Changing an antibody Fv against a putative universal stress protein

A glutamate on a strand of the target offers a binder both a negative charge and a place to make hydrogen bonds. Next to that strand lie a loop and a helix whose face mixes alanines with polar residues. This is our site, on a putative universal stress protein from Eubacteriales.

Target sequence: MYKNILIPIDGSEKALQAARHGANLASRIGARVTLFNVTPVMPADVRGMVLNKINAQGRETLEKVAAELTSYNVQVETEMIMGHPAEAICKKAKTGRYDLIIMGSRGLSGVKGYLMGSVSIAVTTHASCPVLIVR

Starting Fv, with heavy (HC) and light (LC) variable domains: VH: QVQLQQSGAEVKKPGESLKISCEASGYDLTYDLIGWVRQMPGKGLEWMGIIYLLNGRTRYSPPFQGQVTITADRSITTAYLEWSSLKASDTAMYYCARHIYKRSSNLLDPWGQGTLVTVSS VL: DIQMTQSPDSLAVSLGERATINCESSQTLLSRSNGKDRLAWYQQKPGQPPKLLISWASKRESGVPDRFSGSGSGTSFTLTISSLQAEDVAVYYCQQSLLTPFTFGQGTRLEIK

Folding the sequences together gives this model.
């Protein structure tokens, strides 16, 4: 059923855990994985050097996760885009014909346990395909 | 700037154990992947497997799964290749190489100098 | 597993002439995200470890003479030496880095005619 899996990555431990889970699943079912980073839209007064640094950090995050996933038997692609995370993820899943999104629930605000972040809530609400939340 | 130094040549008898090493040095080795490659006398290159130095996770090529063990000691940035019981067919040159992901591929650069393992009675 | 097949197994080329080595993969090596192929070429001179020559099918690595070039896409790739020099005598290997195991071609031995 699933052949093309989208995994949003933001540098958090929850996103990394979701990527590991997704790679393990993908290897067992013969699916491909795309690690997807969305860098936030910056204010108009941000200088080019600051934007370059933010883009470099996003690229480093993707490469770090992809390097770890090399030890899995799974085809891994990486992609980075600037935009609003939930909107970009849902759009990418639709236009890229992804059949599953696997993502973390997001980290805890000073309250413990079971909170989902605003991005994961929005994605589960609006995605055009199934969403698997890794807690 | 990364350099890989392998342990010296080995002459062994069948049934003996062996552990050869590959020490990585240089800038920013935190996310390094070390691969092992076998080259039997007069033959081509065979990718044996890979280890992620940070967490020790391994992946083997099927013919080598269960035949060798790849390990690492990240405190000294060293990968190891180990046999519990050598066979004459293990006679080969063994290279380690760094899999570089930062250049958008899993290329092998640099390579260690090689460790010749000779197994004969 | 992705199989890599080189041709020819060996060739002899006169000094100053063009040498062409082919590599074929059992499935596409094209990365969807950047449109580049996960294919590398290595040179192994006698008694030496392999040396990376070409990455991404066509990107010449630092310090590699410009007589070496890589081309091709998808499943079919070519290494070309435009004007063979004596120091180019070696065995050449292609390798895919798309999916483990990261398999090599069987190698192509290049000699001076």
């Amino acid at each position: 059923m699933y052949k093309n899996i989208l995994i949003p990555i933001d540098g958090s431990e929850k996103a990394l855990q979701a990527a590991r889970h997704g790679a393990n699943l993908a290897s067992r079912i013969g699916a491909r994985v795309t690690l997807f980073n969305v860098t936030p839209v910056m204010p108009a007064d941000v200088r080019g050097m600051v934007l370059n640094k933010i883009n470099a950090q996003g690229r480093e995050t993707l490469e770090k996760v992809a390097a770890e996933l090399t030890s899995y038997n799974v085809q891994v692609e990486t992609e980075m885009i600037m935009g609003h995370p939930a909107e970009a993820i849902c759009k990418k899943a639709k236009t890229g014909r992804y059949d599953l999104i696997i993502m973390g629930s997001r980290g805890l605000s000073g309250v413990k346990g079971y909170l989902m972040g605003s991005v994961s809530i929005a994605v589960t609400t609006h995605a055009s395909c199934p969403v698997l939340i890794v807690r | 700037q990364v350099q890989l130094q392998q342990s010296g040549a080995e002459v062994k008898k069948p049934g003996e154990s062996l552990k050869i090493s590959c020490e990585a040095s240089g800038y920013d080795l935190t996310y390094d992947l070390i691969g092992w490659v076998r080259q039997m006398p007069g033959k081509g290159l065979e990718w044996m497997g890979i280890i992620y130095l940070l967490n020790g996770r391994t992946r083997y090529s099927p013919p080598f799964q269960g035949q060798v063990t790849i390990t690492a000691d990240r405190s000294i940035t060293t990968a190891y290749l180990e046999w519990s019981s050598l066979k004459a067919s293990d006679t080969a040159m063994y290279y380690c190489a760094r899999h570089i992901y930062k250049r958008s591929s899993n290329l092998l650069d640099p390579w260690g100098q090689g460790t010749l393992v000779t197994v004969s009675s | 597993d992705i199989q890599m097949t080189q041709s020819p197994d060996s060739l002899a080329v006169s000094l100053g002439e063009r040498a062409t080595i082919n590599c074929e993969s059992s499935q596409t090596l094209l990365s969807r995200s950047n449109g580049k192929d996960r294919l590398a070429w290595y040179q192994q001179k006698p008694g030496q470890p392999p040396k990376l020559l070409i990455s991404w099918a066509s990107k010449r690595e630092s310090g590699v003479p410009d007589r070496f070039s890589g081309s091709g896409s998808g499943t079919s790739f070519t290494l070309t030496i435009s004007s063979l020099q004596a120091e180019d005598v070696a065995v050449y290997y292609c390798q895919q880095s798309l999916l483990t195991p990261f398999t090599f071609g069987q190698g192509t031995r290049l000699e001076i005619k």

Every structure and every effect on binding here comes from computation, and none from experiment. Numbering is sequential along each chain, and residues without an HC or LC label belong to the target.

At the start, the HC loops lie along the helix from Glu63 to Ser71. LC Ser31 and LC Ser33 hydrogen-bond to our glutamate, Glu77, while the third LC loop touches Thr70, Val74 and Gln75. Each variant is built on the current lead, initially this Fv.

1. Do HC Y101W and HC S104G weaken or strengthen predicted binding? They strengthen it, and both are carried forward. HC Tyr101 rested against Glu63, Ala66 and Ala67. Tryptophan keeps these contacts and reaches Val76 and Thr78, so its larger ring plausibly suits the nonpolar surface between helix and strand. Position 104 only grazes the target, at Glu63 before and Thr78 after, and LC Arg32 loses a hydrogen bond to Asn4. Tryptophan is the likelier contributor, but neither change is tested alone.

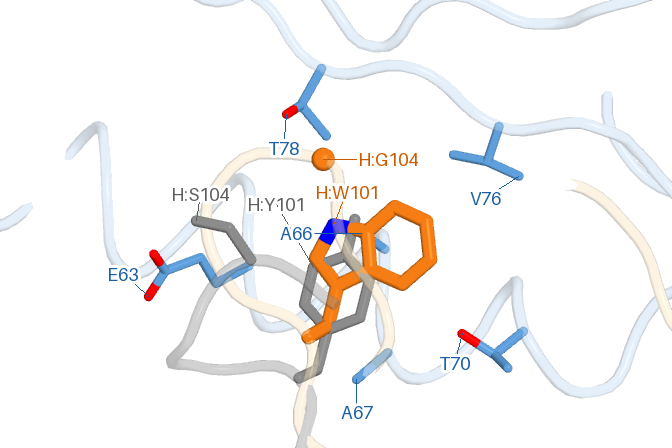
HC Y101W and HC S104G near Glu63, Ala66, Ala67, Val76 and Thr78, with old side chains gray, new ones orange and target residues blue. Throughout, dashed lines are the polar contacts of just the one model drawn; some don't hold up in repeat predictions, and the text doesn't count them.

2. Is the variant with HC I50F and LC F102L predicted to bind better, worse or the same as the current lead? Much worse. HC Phe50 touches Thr70, as isoleucine did, and adds Ser71, but LC Leu102 lacks the phenylalanine's contact with Thr70. HC Arg59 gains a hydrogen bond to Asn73, while HC Asn106 loses one to Thr70 and HC Trp101 leaves Glu63. Moving the ring between chains may spoil the fit around Thr70.

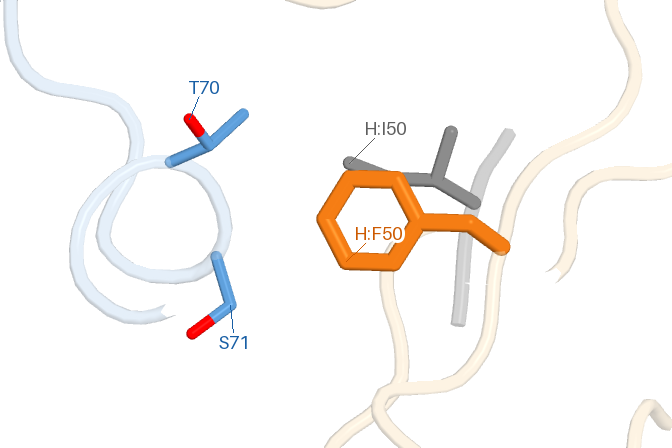
HC I50F beside Thr70 and Ser71.

3. With HC R57F and LC R38Y, does the Fv lose or gain predicted affinity? It loses a great deal. HC Arg57 hydrogen-bonded to Ser71 and lay against Tyr72, and LC Arg38 bonded to the Val76 backbone. Aromatic rings would struggle to replace these long, flexible donors, though the variant has no reliable placement in which to check that.

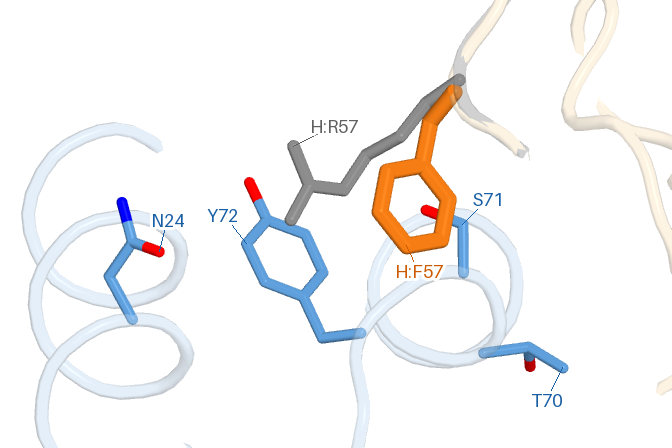
HC R57F overlaid on the earlier pose, near Ser71 and Tyr72.

4. Do LC R32I and LC L99I weaken or strengthen modelled binding? They strengthen it, and this variant becomes the current lead. LC Arg32 made hydrogen bonds involving backbone atoms with Glu77 and Gly96, but sat close to the target's own Arg32, positive against positive. Isoleucine gives up those bonds and nestles against target Arg32 and Glu77. LC Arg38 gains a salt bridge to Glu77, although HC Asn106 loses its bond to Thr70. LC Ile99 touches Val74 and Gln75 just as leucine did. Relief of repulsion is a reasonable explanation, but the gain belongs to the pair.

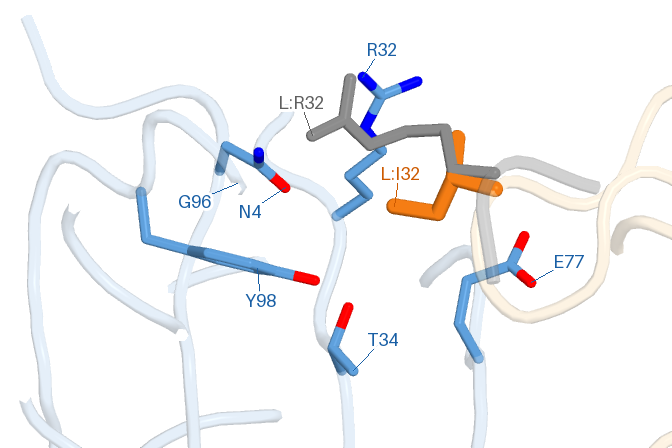
LC R32I among the target's Asn4, Arg32, Glu77 and Gly96.

5. Is the HC Y31D and HC K102S variant better, worse or the same in predicted binding? Far worse, with no dependable model of the complex. HC Tyr31 leaned on Lys64, while HC Lys102 only brushed Glu63. An aspartate near a lysine sounds attractive, but it offers little surface in place of a ring, and both changes make the binder more negative near an acidic helix.

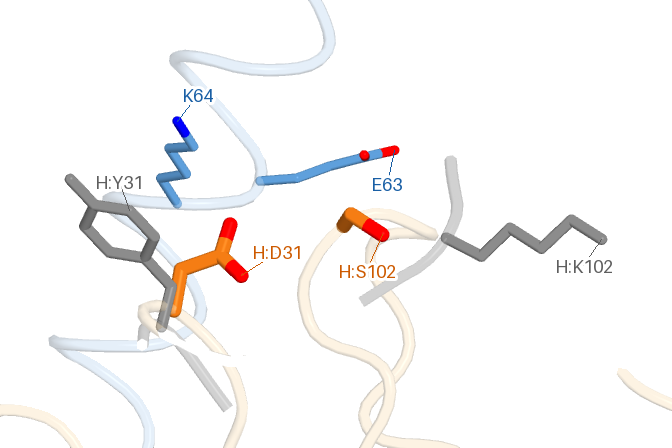
HC Y31D and HC K102S overlaid on the earlier pose, beside Glu63 and Lys64.

6. Is the variant with HC Y52R and HC N55D expected to lose or gain affinity? It loses heavily. HC Tyr52 covered Ala67 and Glu68. Arginine forms a salt bridge with Glu68, but leaves Ala67 and approaches the positive Arg20. HC Asp55 loses the asparagine's faint touch on Glu68. Despite gains elsewhere, HC Tyr31 leaves Lys64, HC Leu33 leaves Thr70, and HC Arg57 loses its bond to Ser71. A new salt bridge need not pay for the disturbance around it.

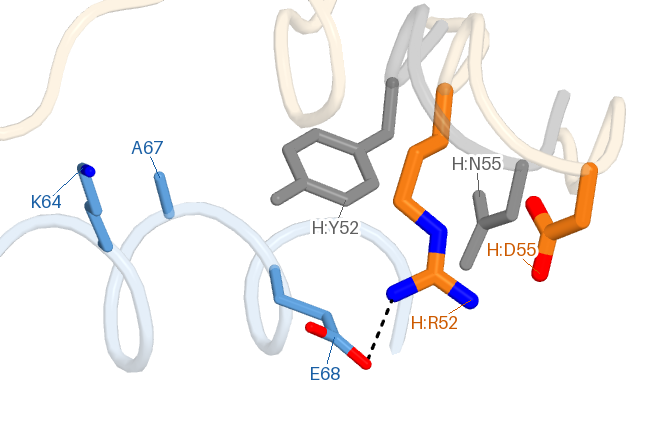
HC Y52R and HC N55D near Lys64, Ala67 and Glu68.

7. Do LC S33T and LC R38L weaken or strengthen predicted binding? They weaken it sharply. LC Ser33 hydrogen-bonded to Glu77, and LC Arg38 held both Glu77 and the Val76 backbone. Neither replacement keeps a stable contact, even though threonine retains a hydroxyl. The binder shifts, and HC Trp101 loses Val76 along with the hydrogen bonds it makes in the current lead to Thr70 and the Ala66 backbone. The polar grip on the strand may position the whole Fv.

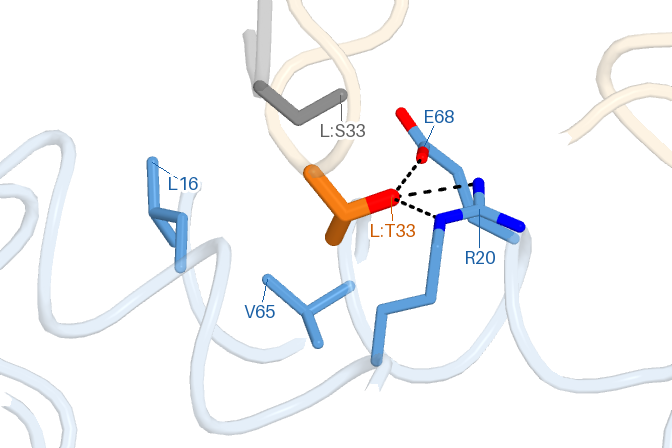
LC S33T, with the old binder overlaid on the new pose, near Leu16, Arg20, Val65 and Glu68.

8. Would HC I50L with LC S33I bind better, worse or the same, by prediction? Much worse, and the binder cannot be placed with confidence. Leucine reshapes the side chain that touched Thr70, while isoleucine removes a hydroxyl that bonded to Glu77. Crowding a charged group with hydrocarbon could be costly, but either change may be responsible.

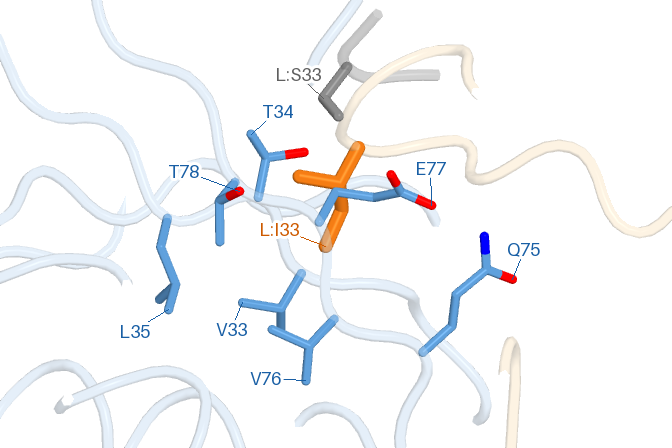
LC S33I overlaid on the earlier pose, beside Val76, Glu77 and Thr78.

9. Do HC L33N and HC I50F bring a loss or a gain in computed affinity? A large loss, with the binding position unresolved. HC Leu33 lay against Ala67 and Thr70, and HC Ile50 against Thr70. The methyl groups of this patch probably suit those aliphatic side chains better than a polar amide and a bulky ring.

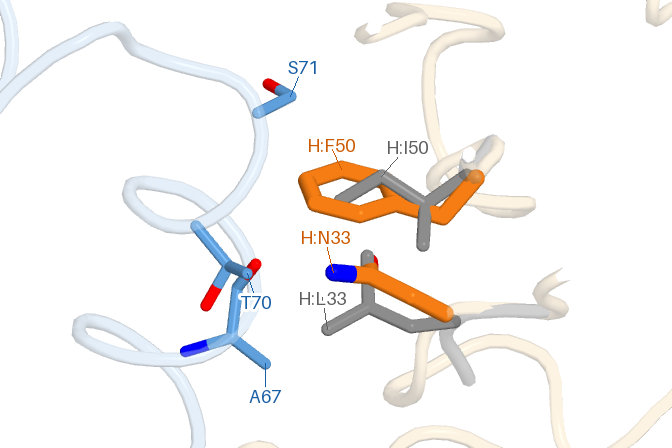
HC L33N and HC I50F overlaid on the earlier pose, near Ala67, Thr70 and Ser71.

10. Is binding predicted to weaken or strengthen with HC Y52V and LC R38S? It weakens greatly. Valine only skims Glu68 and Ser71, where tyrosine covered Ala67 and Glu68. Serine keeps neither of the arginine's links to Val76 and Glu77. New hydrogen bonds form from HC Asn55 to Glu68 and HC Asn106 to Thr70, but HC Trp101 again loses its bonds and its Val76 contact. Both replacements seem too short for the job.

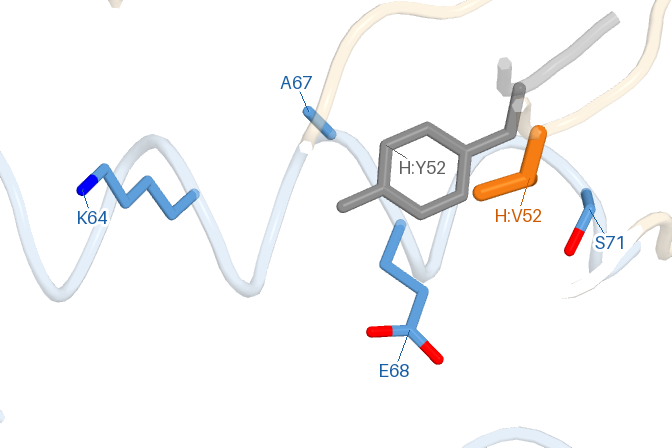
HC Y52V near Lys64, Ala67, Glu68 and Ser71.

11. Does the prediction make HC Y52N with LC I99E better, worse or the same? Far worse, and it yields no trustworthy arrangement. Asparagine removes the ring over Ala67 and Glu68, and glutamate puts a charge where isoleucine met Val74 and Gln75. Losing nonpolar surface at both places is a likely cause.

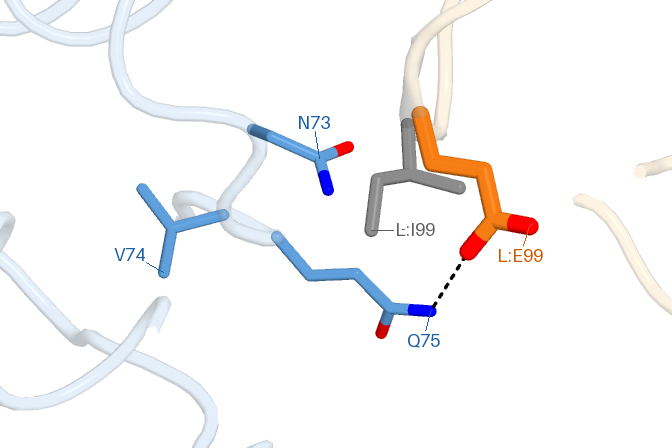
LC I99E near Asn73, Val74 and Gln75.

12. Does the variant with HC K102R and LC T100H lose or gain modelled affinity? It loses substantially. HC Lys102 grazed Glu63, and LC Thr100 grazed Thr70, Tyr72 and Asn73. The arginine finds no lasting partner, and the histidine hydrogen-bonds to Glu63, but with the Fv docked differently. Such slight original contacts do not explain so large a loss.

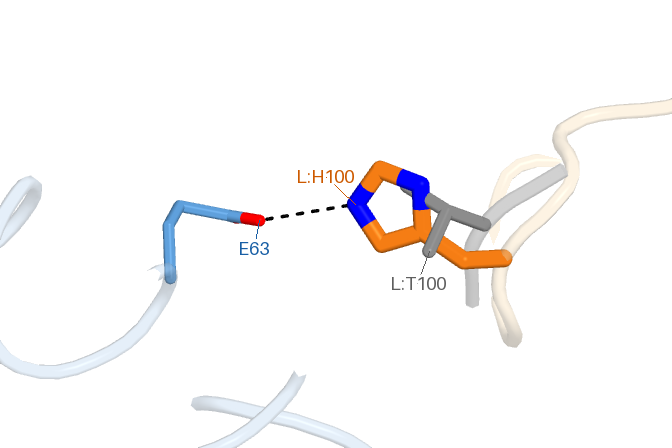
LC T100H near Glu63, with the old binder overlaid on the new pose.

13. Should HC G104D and LC R38D weaken or strengthen computed binding? They weaken it severely, leaving no convincing complex. HC Gly104 lay just within reach of Thr78, where a charged side chain may not fit. LC Asp38 would turn the salt bridge with Glu77 into a meeting of negative charges and give up the bond to the Val76 backbone.

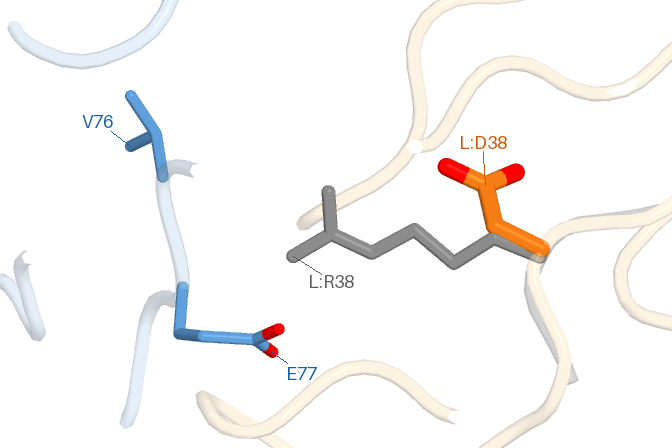
LC R38D overlaid on the earlier pose, beside Val76 and Glu77.

14. Is the HC R59Q and LC F102W variant expected to bind better, worse or the same? Much worse. HC Arg59 lay along Ser71 and Asn73, and LC Phe102 against Thr70. Now the Fv slides: both replacements graze Glu63, the glutamine also Ala67, and HC Tyr31 moves from Lys64 to Asn52, Lys53 and Ala56. HC Leu33 and HC Ile50 both leave Thr70. With the earlier leucine variant, this suggests that LC position 102 is particular about shape, though it never changes alone.

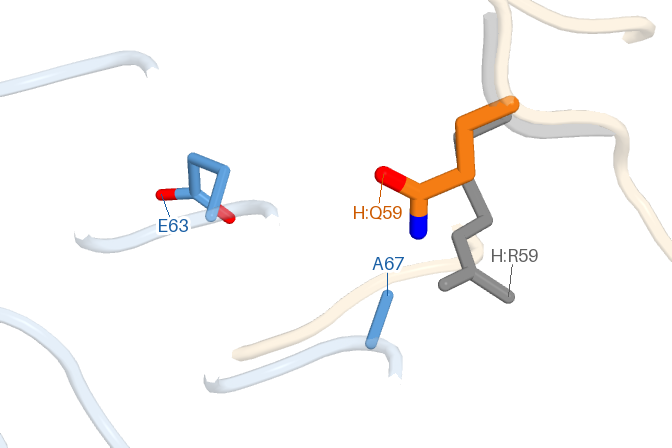
HC R59Q near Glu63 and Ala67, with the old binder overlaid on the new pose.

15. Do HC K102D and HC R103K mean a loss or a gain of predicted affinity? A steep loss, with no secure placement on the target. Aspartate puts a negative charge where lysine brushed Glu63, which may repel it. HC Arg103 bonded to Glu63 through its backbone, which lysine could also do, so the contacts leave that change's role unclear.

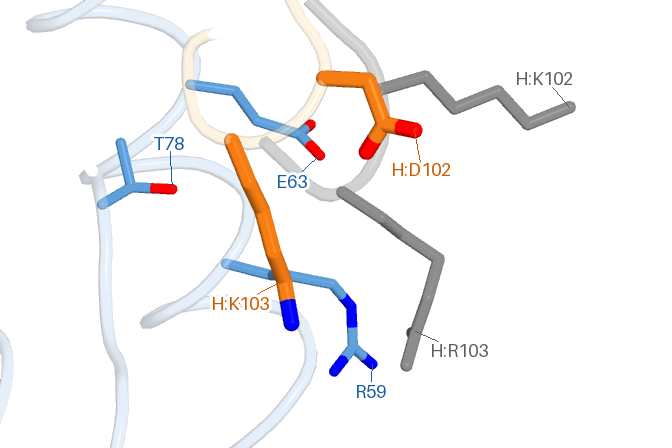
HC R103K and HC K102D overlaid on the earlier pose, near the target's Arg59, Glu63 and Thr78.

The best design overall is variant 4, carrying HC Y101W, HC S104G, LC R32I and LC L99I. It is predicted to bind better than the starting Fv, and its modelled interface is moderately confident.

Final sequence: VH: QVQLQQSGAEVKKPGESLKISCEASGYDLTYDLIGWVRQMPGKGLEWMGIIYLLNGRTRYSPPFQGQVTITADRSITTAYLEWSSLKASDTAMYYCARHIWKRGSNLLDPWGQGTLVTVSS VL: DIQMTQSPDSLAVSLGERATINCESSQTLLSISNGKDRLAWYQQKPGQPPKLLISWASKRESGVPDRFSGSGSGTSFTLTISSLQAEDVAVYYCQQSLITPFTFGQGTRLEIK

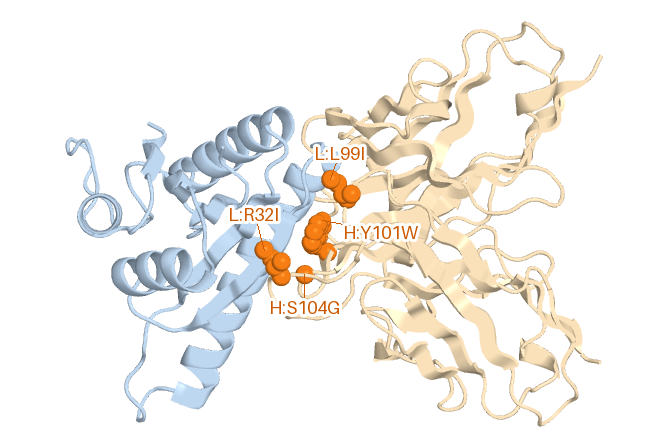
The final complex, with the target pale blue, the binder pale orange and side chains that differ from the start as orange spheres.

So what does this target want? Every change came in a pair, so lessons about single positions are inferences. On the helix, the predictions favor a large aromatic at HC 101, reaching from Ala66 and Ala67 to Val76, with glycine at HC 104. They favor HC Leu33, HC Ile50 and LC Phe102 around Thr70, tyrosines at HC 31 and 52 against Lys64 and Glu68, and arginines at HC 57 and 59 by Ser71.

On the strand, they favor small hydroxyls at LC 31 and 33 to meet Glu77, and an arginine at LC 38 for both Glu77 and the Val76 backbone. Aliphatic side chains suit LC 32, facing target Arg32, and LC 99, facing Val74 and Gln75.

They disfavor like charges near target Arg32, Glu63 or Glu77, reshaped packing around Thr70, and the removal of HC Tyr52, HC Lys102, LC Ser33 or LC Arg38.